Client: The target is the UPF0102 protein BGO76_02070 from an unclassified Caedibacter, and the binder is a nanobody. Residues are numbered sequentially along each chain as shown.

Target: MQAERKGRWAERISRILLRLKGYQILATRYKTPVGEIDIIAKRRKILAIIEVKARSTQSLALESLGFSQQQRIQRAATWFLSKNPKLASLQVRFDIILVLPLRWNHLQNMWFIQNGD

Starting binder: QVQLVESGGGSVQAGGSLRLSCAASGNISNIDMFGWFRQAPGKEREGVAALITSDGSTYYADSVKGRFTVSLDNAKNTVYLQMNSLKPEDTALYYCAAFPNYRSVRRPTFRIKIYWGQGTQVTVSA

A model of the two together, with the target as the first chain:
């Protein structure tokens, strides 16, 4: 109960933040057979695939984003685009919104792992 | 570049079976997932089944669970959809899709490319 209420509050704050930044919210808690996305939003030519993390510190929030969760989010994003072909021209960016006790951060492009050259 | 060619569609009476095939060719080494989708006249396209290439995991829409099975023959680079206990509601144009793995992308933003086949018609009569 406490964790669920905190998560809904964090998602609400995140939607407000995104709207203030000029994003159009396309979906929230988007579920597919292959994964789930907290928020899908767009601004100009960017399609933002957003994970919301509410933790006590930024390091704990970033540590909670695991490799398998990243894969499921990516698969859910491709699923979304398969059903929304008019959005196929958009550039996709994978973001985290961190909701901390007294602040929040929108961290863009935080969880793609790049291999060496 | 990936090319997908579906086959195996046709007409069948309710209760019957069909097996769809999707032959994949081209640069297929970076495909993360194959999916089957369908679109009936006047309806939105819906996902039917998916197969993860790395571990063989499969996923199904609730409407087809227990009746449809997706599989991959790696030697032939062919994805199958075995459709059993077919119903008139399964009538649709069926598409194979291939989803690339974007794990190694180094750009801050990128366009997601989904490869689609031409589709194969399945018609189930009462």
């Amino acid at each position: 109960m406490q964790a669920e209420r905190k998560g809904r509050w964090a998602e609400r704050i995140s939607r407000i933040l995104l709207r203030l930044k000029g994003y159009q919210i396309l979906a929230t808690r988007y579920k597919t057979p292959v994964g789930e996305i907290d928020i899908i939003a767009k601004r100009r030519k960017i399609l933002a695939i957003i994970e919301v993390k509410a933790r006590s510190t930024q390091s704990l929030a970033l540590e909670s984003l695991g490799f398998s969760q990243q894969q499921r989010i990516q698969r859910a994003a491709t699923w979304f685009l398969s059903k929304n072909p008019k959005l196929a021209s958009l550039q996709v960016r994978f973001d985290i919104i961190l909701v901390l006790p007294l602040r929040w951060n929108h961290l863009q492009n935080m969880w793609f792992i790049q291999n060496g050259d | 570049q990936v090319q997908l060619v579906e086959s195996g569609g046709g007409s069948v009476q309710a209760g019957g079976s069909l097996r769809l095939s999707c032959a994949a060719s081209g640069n297929i080494s970076n495909i993360d997932m194959f999916g089957w989708f369908r679109q009936a006249p006047g309806k939105e396209r819906e996902g039917v089944a998916a197969l993860i290439t790395s571990d063989g995991s499969t996923y199904y829409a609730d409407s087809v669970k227990g009746r449809f099975t997706v599989s991959l023959d790696n030697a032939k680079n062919t994805v199958y959809l075995q459709m059993n206990s077919l119903k008139p509601e399964d009538t649709a144009l069926y598409y194979c899709a291939a989803f690339p793995n974007y794990r190694s992308v180094r750009r801050p933003t990128f366009r997601i490319k989904i490869y689609w086949g031409q589709g194969t018609q399945v018609t189930v009569s009462a």

All structures here, and every gain, loss or tie in binding, are computed estimates rather than measurements. The starting design is the first incumbent, meaning the best design so far. What does Phe110Tyr do, in the binder's CDR3?

Consultant: This mutation is predicted to be harmless: affinity stays about the same, so the incumbent is kept. Phe110 touches the target's Phe94 and makes backbone hydrogen bonds to Gln91 and Val92, all on a strand. Tyr110 keeps the Phe94 contact and the Val92 bond, though the Gln91 bond is no longer seen. Probably either aromatic ring suits Phe94.

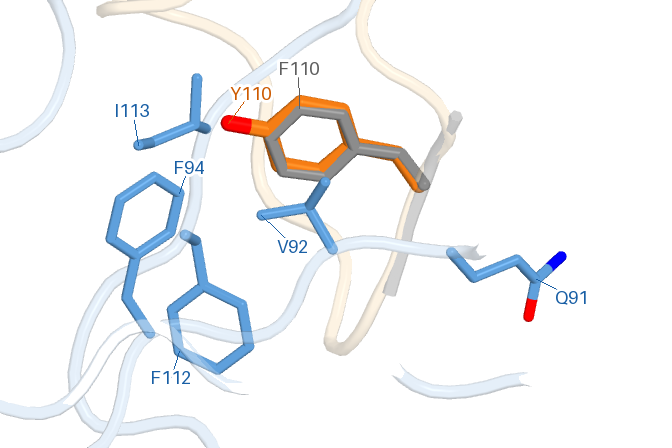
Close-up of Phe110Tyr, with the old side chain in gray, the new one in orange and the target's Gln91, Val92, Phe94, Phe112 and Ile113 in blue. Here and below, any dashes link polar atoms that lie close in one sampled model; some don't hold up in repeat predictions, and the text doesn't count them.

Client: Next is Ala50Trp, in CDR2, facing the target's helix residue Trp79.

Consultant: The candidate is a better predicted binder and becomes the incumbent. Ala50 makes only slight contact with the target's Val34 and Trp79, whereas Trp50 rests firmly against Trp79. A likely reason is that a large aromatic side chain offers Trp79 far more nonpolar surface than a methyl group. The binder's Phe37 loses its own contact with Trp79, apparently at little cost.

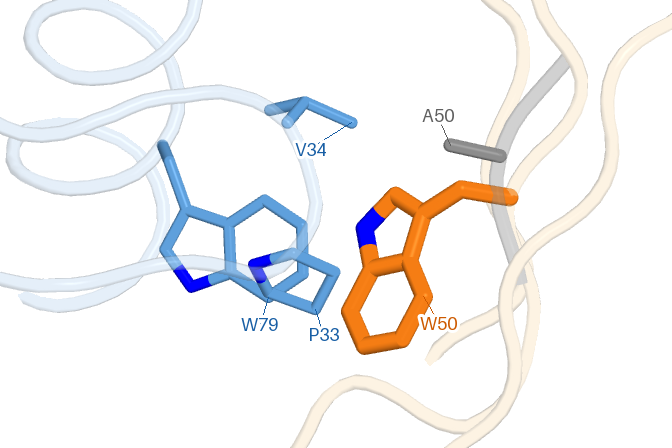
Close-up of Ala50Trp beside the target's Pro33, Val34 and Trp79.

Client: Now three CDR3 changes together: Asn101Val + Arg106Ser + Phe110Arg.

Consultant: Predicted affinity decreases by a large margin, so the incumbent stays. Arg110 keeps the backbone bond to the target's Val92 but loses Phe110's bond to Gln91 and its contact with Phe94. Positions 101 and 106 have little contact before or after. The whole binder also shifts in the model. A charged side chain is probably a poor partner for Phe94, but the trial doesn't separate the three mutations.

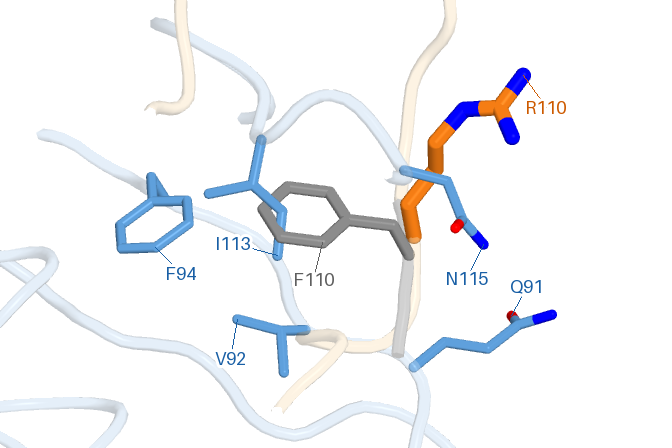
Close-up of Phe110Arg beside the target's Gln91, Val92, Phe94, Ile113 and Asn115.

Client: Asp32Glu + Arg106Lys + Pro108Asp keeps the charge at two positions and adds a negative one at 108. Asp32 is in CDR1, the others in CDR3.

Consultant: The candidate is a far poorer predicted binder, and the incumbent remains. In the incumbent, Asp32 forms a salt bridge with the target's Arg75, while Arg106 and Pro108 make only light contacts. The model can't place the new candidate reliably, so its contacts can't be read. Nothing here shows which mutation does the damage.

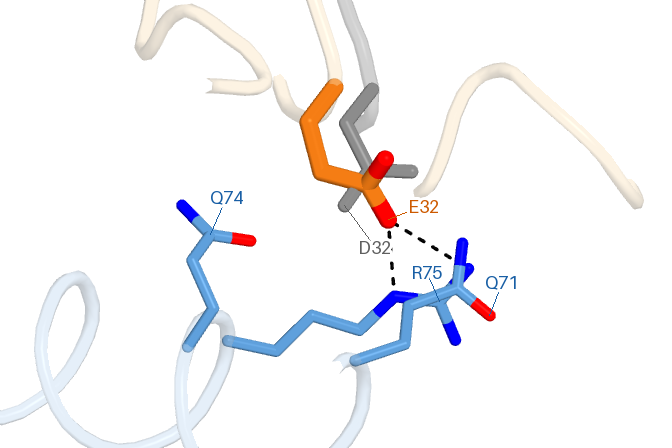
Close-up of Asp32Glu beside the target's Gln71, Gln74 and Arg75.

Client: What about Ile52Tyr in CDR2 with Phe99Asn + Ile112Val in CDR3?

Consultant: This combination is predicted to be very harmful, and it is not carried forward. Ile52 touches the target's Arg75, Phe99 lies against Thr78 and Ser82, and Ile112 sits among Ala77, Thr78, Leu81 and Val92. The variant has no trustworthy placement to compare. Swapping nonpolar Phe99 for polar Asn may contribute, but the three mutations can't be told apart.

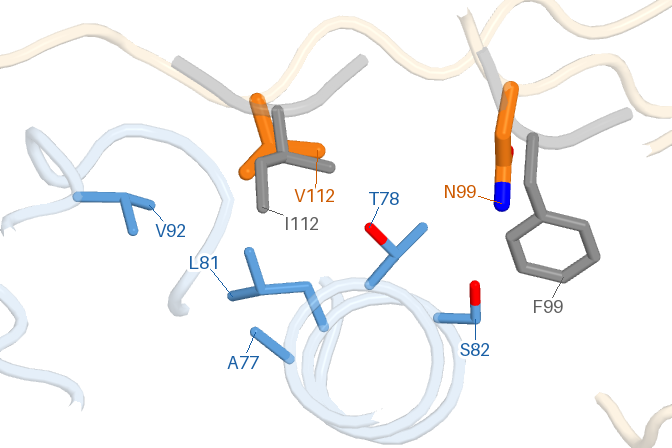
Close-up of Ile112Val and Phe99Asn beside the target's Ala77, Thr78, Leu81, Ser82 and Val92.

Client: Then Tyr59Arg in CDR2 with Arg106Lys + Arg107Asn in CDR3. Tyr59 faces the target's loop residues Pro33 and Val34.

Consultant: The modelled interaction gets weaker, plainly though not drastically, and the incumbent holds. Tyr59 sits snugly against Pro33 and Val34, while Arg59 only grazes them. Positions 106 and 107 have slight contact at most in either version. The likeliest weak point is a charged side chain replacing an aromatic one beside two nonpolar residues, though the other two mutations may share the blame.

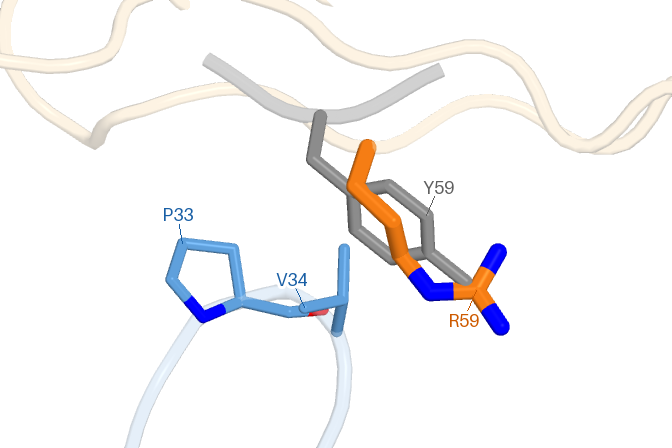
Close-up of Tyr59Arg beside the target's Pro33 and Val34.

Client: Next, Thr53Val in CDR2 with Phe99Tyr + Arg103Leu in CDR3. Arg103 lies against the target's Phe67.

Consultant: Binding is predicted to strengthen, and all three mutations pass into the new incumbent. Leu103 touches Phe67, Gln70, Gln71, Gln74 and Trp111, where Arg103 reached only Phe67. Tyr99 keeps the contacts with Thr78 and Ser82 and adds a hydrogen bond to Ser82. Position 53 has no steady contact either way. Nonpolar Leu probably suits Phe67 and Trp111 better than charged Arg, but the gain belongs to the set.

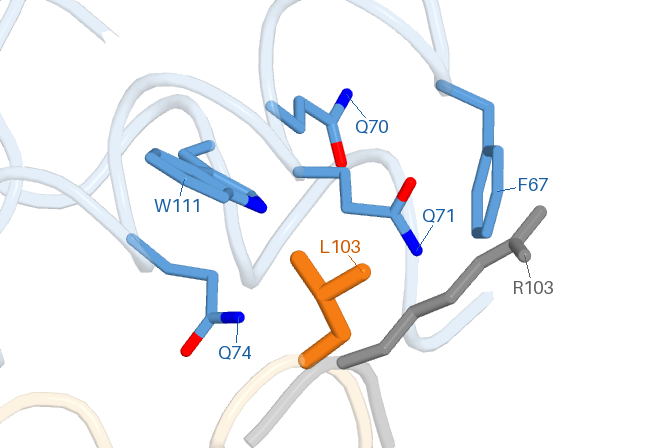
Close-up of Arg103Leu beside the target's Phe67, Gln70, Gln71, Gln74 and Trp111.

Client: Three side chains get smaller in Trp50Leu + Tyr59Ile + Thr109Ala, the first two in CDR2 and the third in CDR3. What happens?

Consultant: Predicted affinity is about level, so the incumbent is retained. Leu50 still contacts the target's Trp79. Ile59 keeps Pro33 but loses Val34, and Ala109 has only faint contact where Thr109 sits against Arg93. The new side chains are all nonpolar, which may be enough at these spots, although a gain at one could hide a loss at another.

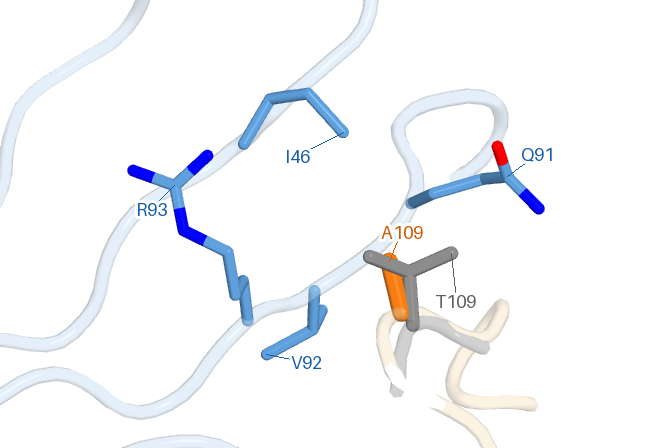
Close-up of Thr109Ala beside the target's Ile46, Gln91, Val92 and Arg93.

Client: Ile52Thr comes alone. Ile52 now touches both Val34 and Arg75 of the target.

Consultant: The candidate is a poorer predicted binder, and the incumbent stays. Thr52 still reaches Arg75 but no longer Val34. Thr is smaller and more polar than Ile, which probably makes it a weaker partner for Val34. New contacts elsewhere, including a hydrogen bond from the binder's Arg111 side chain to the backbone of the target's Ser89, don't make up the difference.

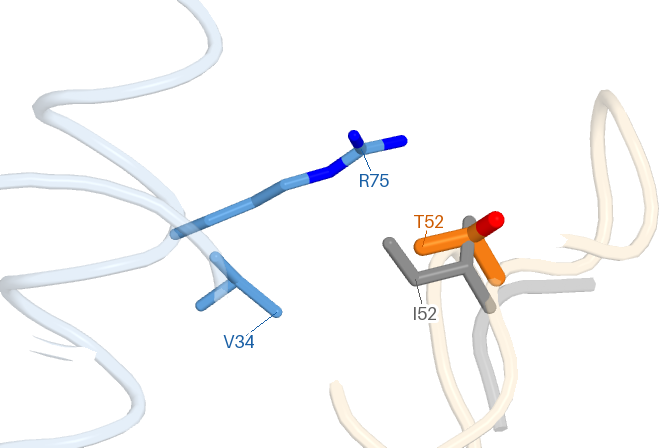
Close-up of Ile52Thr beside the target's Val34 and Arg75.

Client: Tyr102Thr + Arg106Lys + Arg111Lys are all in CDR3. Tyr102 touches the target's Thr78, and its backbone bonds to Gln74.

Consultant: This candidate is predicted to bind better, and it becomes the incumbent with all three mutations. Thr102 gives up Thr78 but keeps the backbone hydrogen bond to Gln74 and adds one from its side chain. Lys111 stays against Ser89, without Arg111's bond to the backbone of Ala88. Lys106 has only light contact, as Arg106 did. The small polar Thr seems to suit Gln74, but the improvement can't be pinned on it alone.

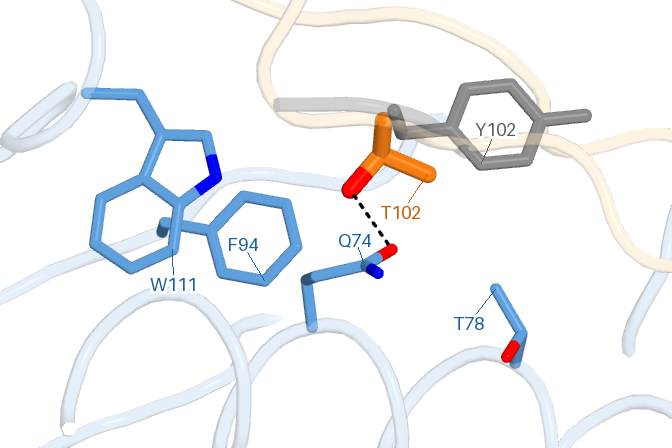
Close-up of Tyr102Thr beside the target's Gln74, Thr78, Phe94 and Trp111.

Client: Now Asp32Val in CDR1 with Pro108Val + Ile112Phe in CDR3.

Consultant: The combination is predicted to be severely harmful, so the incumbent is unchanged. Asp32 has a salt bridge with the target's Arg75 and a hydrogen bond to Gln74. Pro108 touches Asn109, and Ile112 contacts Thr78, Leu81 and Val92. The variant's position is too uncertain to read. Val32 has no charge with which to answer Arg75, a plausible part of the loss, but the other two mutations remain suspects.

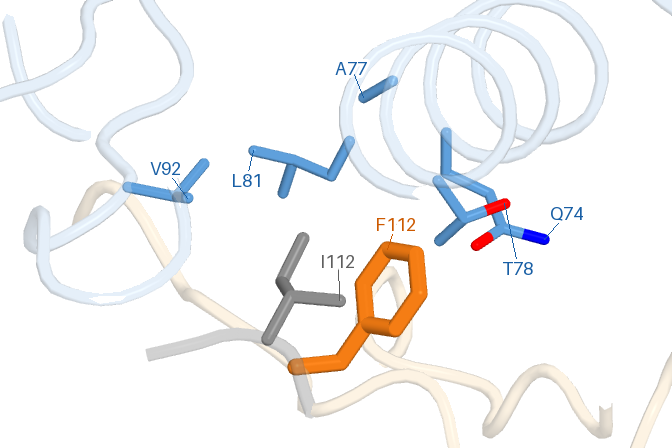
Close-up of Ile112Phe, with the variant laid onto the earlier design's pose, beside the target's Gln74, Ala77, Thr78, Leu81 and Val92.

Client: Tyr59Phe, by itself, removes just the hydroxyl group.

Consultant: There is no real change in predicted affinity; the mutation looks harmless, and the incumbent stays as it is. Phe59 keeps both of Tyr59's contacts, with the target's Pro33 and Val34. The hydroxyl is probably unimportant beside these two nonpolar residues.

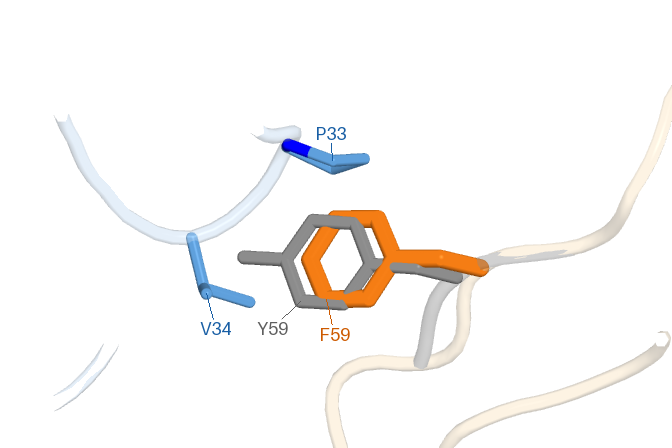
Close-up of Tyr59Phe beside the target's Pro33 and Val34.

Client: Next, Tyr59Leu in CDR2 with Thr102Phe + Ile112Gln in CDR3.

Consultant: Binding is predicted to weaken greatly, and nothing is carried forward. The incumbent has Tyr59 against the target's Pro33 and Val34, Thr102 bonded to Gln74, and Ile112 among Thr78, Leu81 and Val92. The new candidate can't be placed with confidence. Phe102 has no polar group to replace Thr102's side-chain bond, which may matter, but the trial doesn't isolate it.

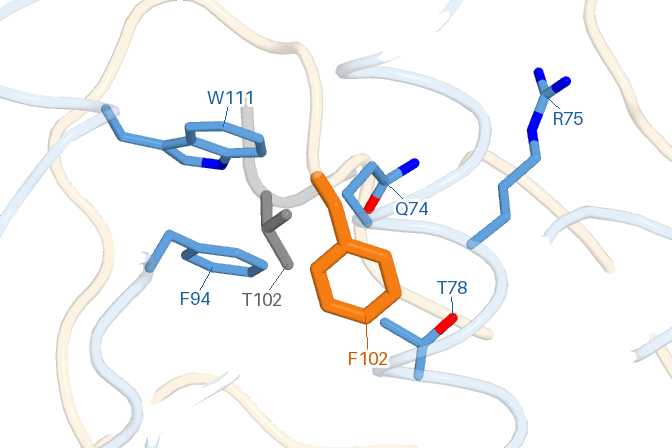
Close-up of Thr102Phe, with the variant laid onto the earlier design's pose, beside the target's Gln74, Arg75, Thr78, Phe94 and Trp111.

Client: How does Asp32Tyr in CDR1 fare with Tyr99Arg + Phe110Tyr in CDR3?

Consultant: It is a far poorer predicted binder, leaving the incumbent in place. Asp32 pairs with the target's Arg75, and Tyr99 contacts Thr78 and Ser82 with a hydrogen bond to Ser82. Again the model gives no dependable placement. Phe110Tyr was neutral alone in the starting design, so suspicion falls on the other two. Together they remove a negative charge and add a positive one near Arg75 and Lys83, which may well be unfavorable.

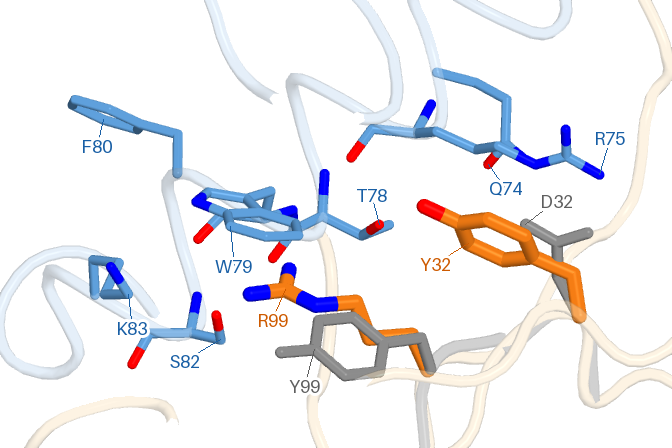
Close-up of Tyr99Arg and Asp32Tyr, with the variant laid onto the earlier design's pose, beside the target's Gln74, Arg75, Thr78, Trp79, Phe80, Ser82 and Lys83.

Client: Ile52Asn + Tyr59Phe in CDR2 come with Ile112Thr in CDR3.

Consultant: Predicted affinity drops sharply, and the incumbent survives. Ile52 touches the target's Arg75, and Ile112 meets Thr78, Leu81 and Val92. No reliable contacts are available for the variant. Tyr59Phe was harmless alone in this same incumbent, so the loss more likely comes from replacing one or both Ile residues with polar side chains. Which one matters more is open.

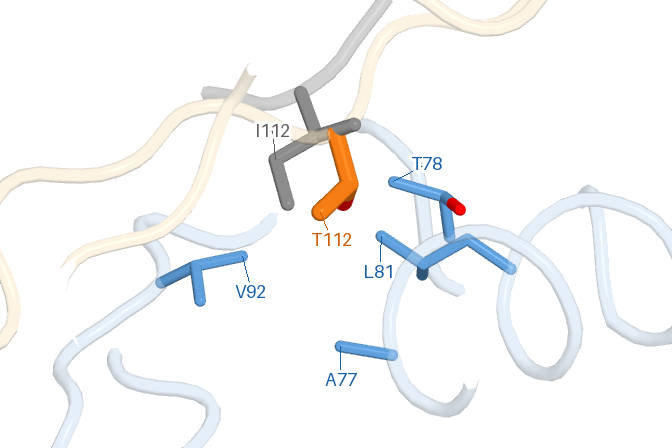
Close-up of Ile112Thr, with the variant laid onto the earlier design's pose, beside the target's Ala77, Thr78, Leu81 and Val92.

Client: Ile112Phe can now be judged alone. It puts a larger nonpolar side chain among Thr78, Leu81 and Val92.

Consultant: The mutation is predicted to be very harmful by itself, and the incumbent stays. Yet Phe112 touches more of the target than Ile112 does, adding Gln74, Ala77 and Phe94. Meanwhile the binder's Phe37 loses Lys83 and its Tyr99 loses Ser82. Perhaps the bulkier ring disturbs its neighbors, but the contacts don't fully explain so large a loss.

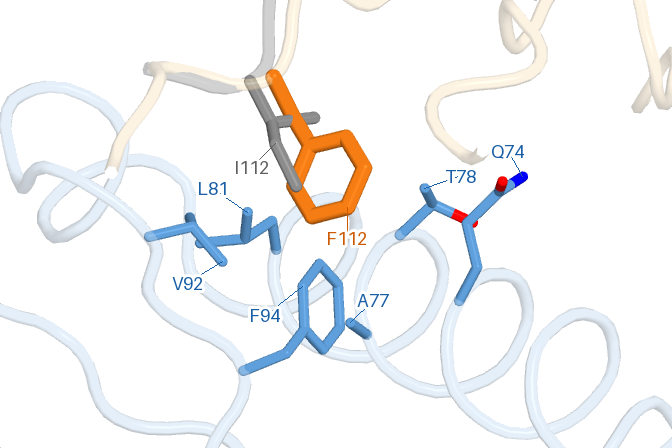
Close-up of Ile112Phe beside the target's Gln74, Ala77, Thr78, Leu81, Val92 and Phe94.

Client: Thr102Lys, alone, sets a long, positively charged side chain where Thr102 bonds to Gln74.

Consultant: The modelled interaction gets much weaker, and the incumbent is kept. Both of Thr102's hydrogen bonds to Gln74 disappear, and Lys102 manages only a light touch on the target's Asp117. Around it, the binder's Asp32 loses its own bond to Gln74, and Leu103 loses Phe67 and Gln70. The longer, charged side chain probably doesn't fit the place that small Thr fills.

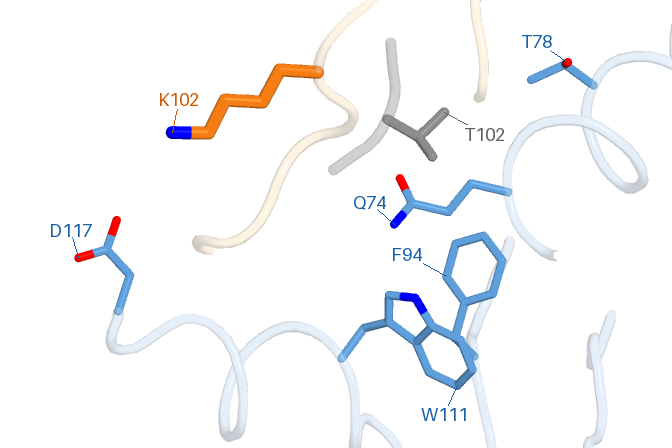
Close-up of Thr102Lys beside the target's Gln74, Thr78, Phe94, Trp111 and Asp117.

Client: And Tyr99Leu, alone, where Tyr99 bonds to the target's Ser82?

Consultant: It is a poorer predicted binder by a plain margin, so the incumbent stands. Leu99 still touches Thr78 but loses both the contact and the hydrogen bond with Ser82. That fits the chemistry: Leu has no polar group to offer Ser82.

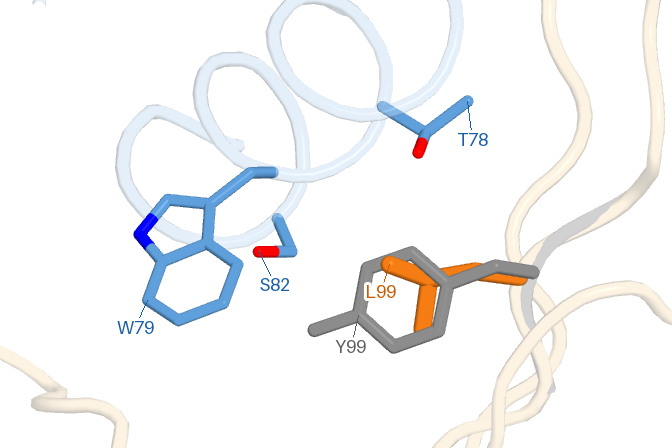
Close-up of Tyr99Leu beside the target's Thr78, Trp79 and Ser82.

Client: Which design is the overall best, and what does it contain?

Consultant: It is the incumbent set by Tyr102Thr + Arg106Lys + Arg111Lys, which also carries Ala50Trp, Thr53Val, Phe99Tyr and Arg103Leu. It is predicted to bind far better than the starting design, though confidence in its modelled interface is only moderate.

Final binder: QVQLVESGGGSVQAGGSLRLSCAASGNISNIDMFGWFRQAPGKEREGVAWLIVSDGSTYYADSVKGRFTVSLDNAKNTVYLQMNSLKPEDTALYYCAAYPNTLSVKRPTFKIKIYWGQGTQVTVSA

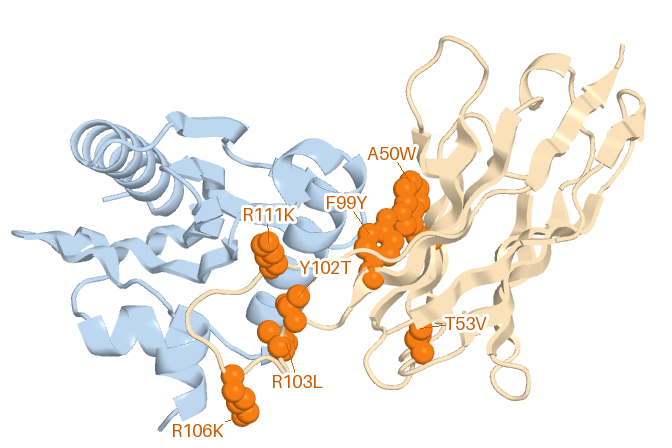
The whole final complex, with the target in pale blue, the binder in pale orange and the side chains that differ from the start as orange spheres.

Client: So what does this target want from a binder?

Consultant: The predictions favor a mostly nonpolar surface with a few well-placed polar groups. At 112, keep Ile against the target's Thr78, Leu81 and Val92: Phe is very harmful alone, and Val, Gln and Thr appear only in failed combinations. At 52, Ile is favored over Thr. Position 50 gains from Trp against Trp79, and Leu seems tolerable there. Position 59 needs an aromatic or nonpolar side chain beside Pro33 and Val34; Phe equals Tyr, while Arg came with a loss. At 110, Phe or Tyr suits Phe94.

The polar needs are specific. Tyr99 serves Ser82 better than Leu does, and Thr102 serves Gln74 far better than Lys. Asp32 is best left to pair with Arg75, since every candidate that replaced it failed badly, though always alongside other changes. Leu103 looks well matched to Phe67 and Trp111, but it was never tested alone.

What to avoid, then, is charge at 102 and probably at 59, 99 and 110, extra bulk at 112, and polar replacements for Ile52. Touching more of the target is no guarantee either: Phe112 does so and is still predicted to bind much worse.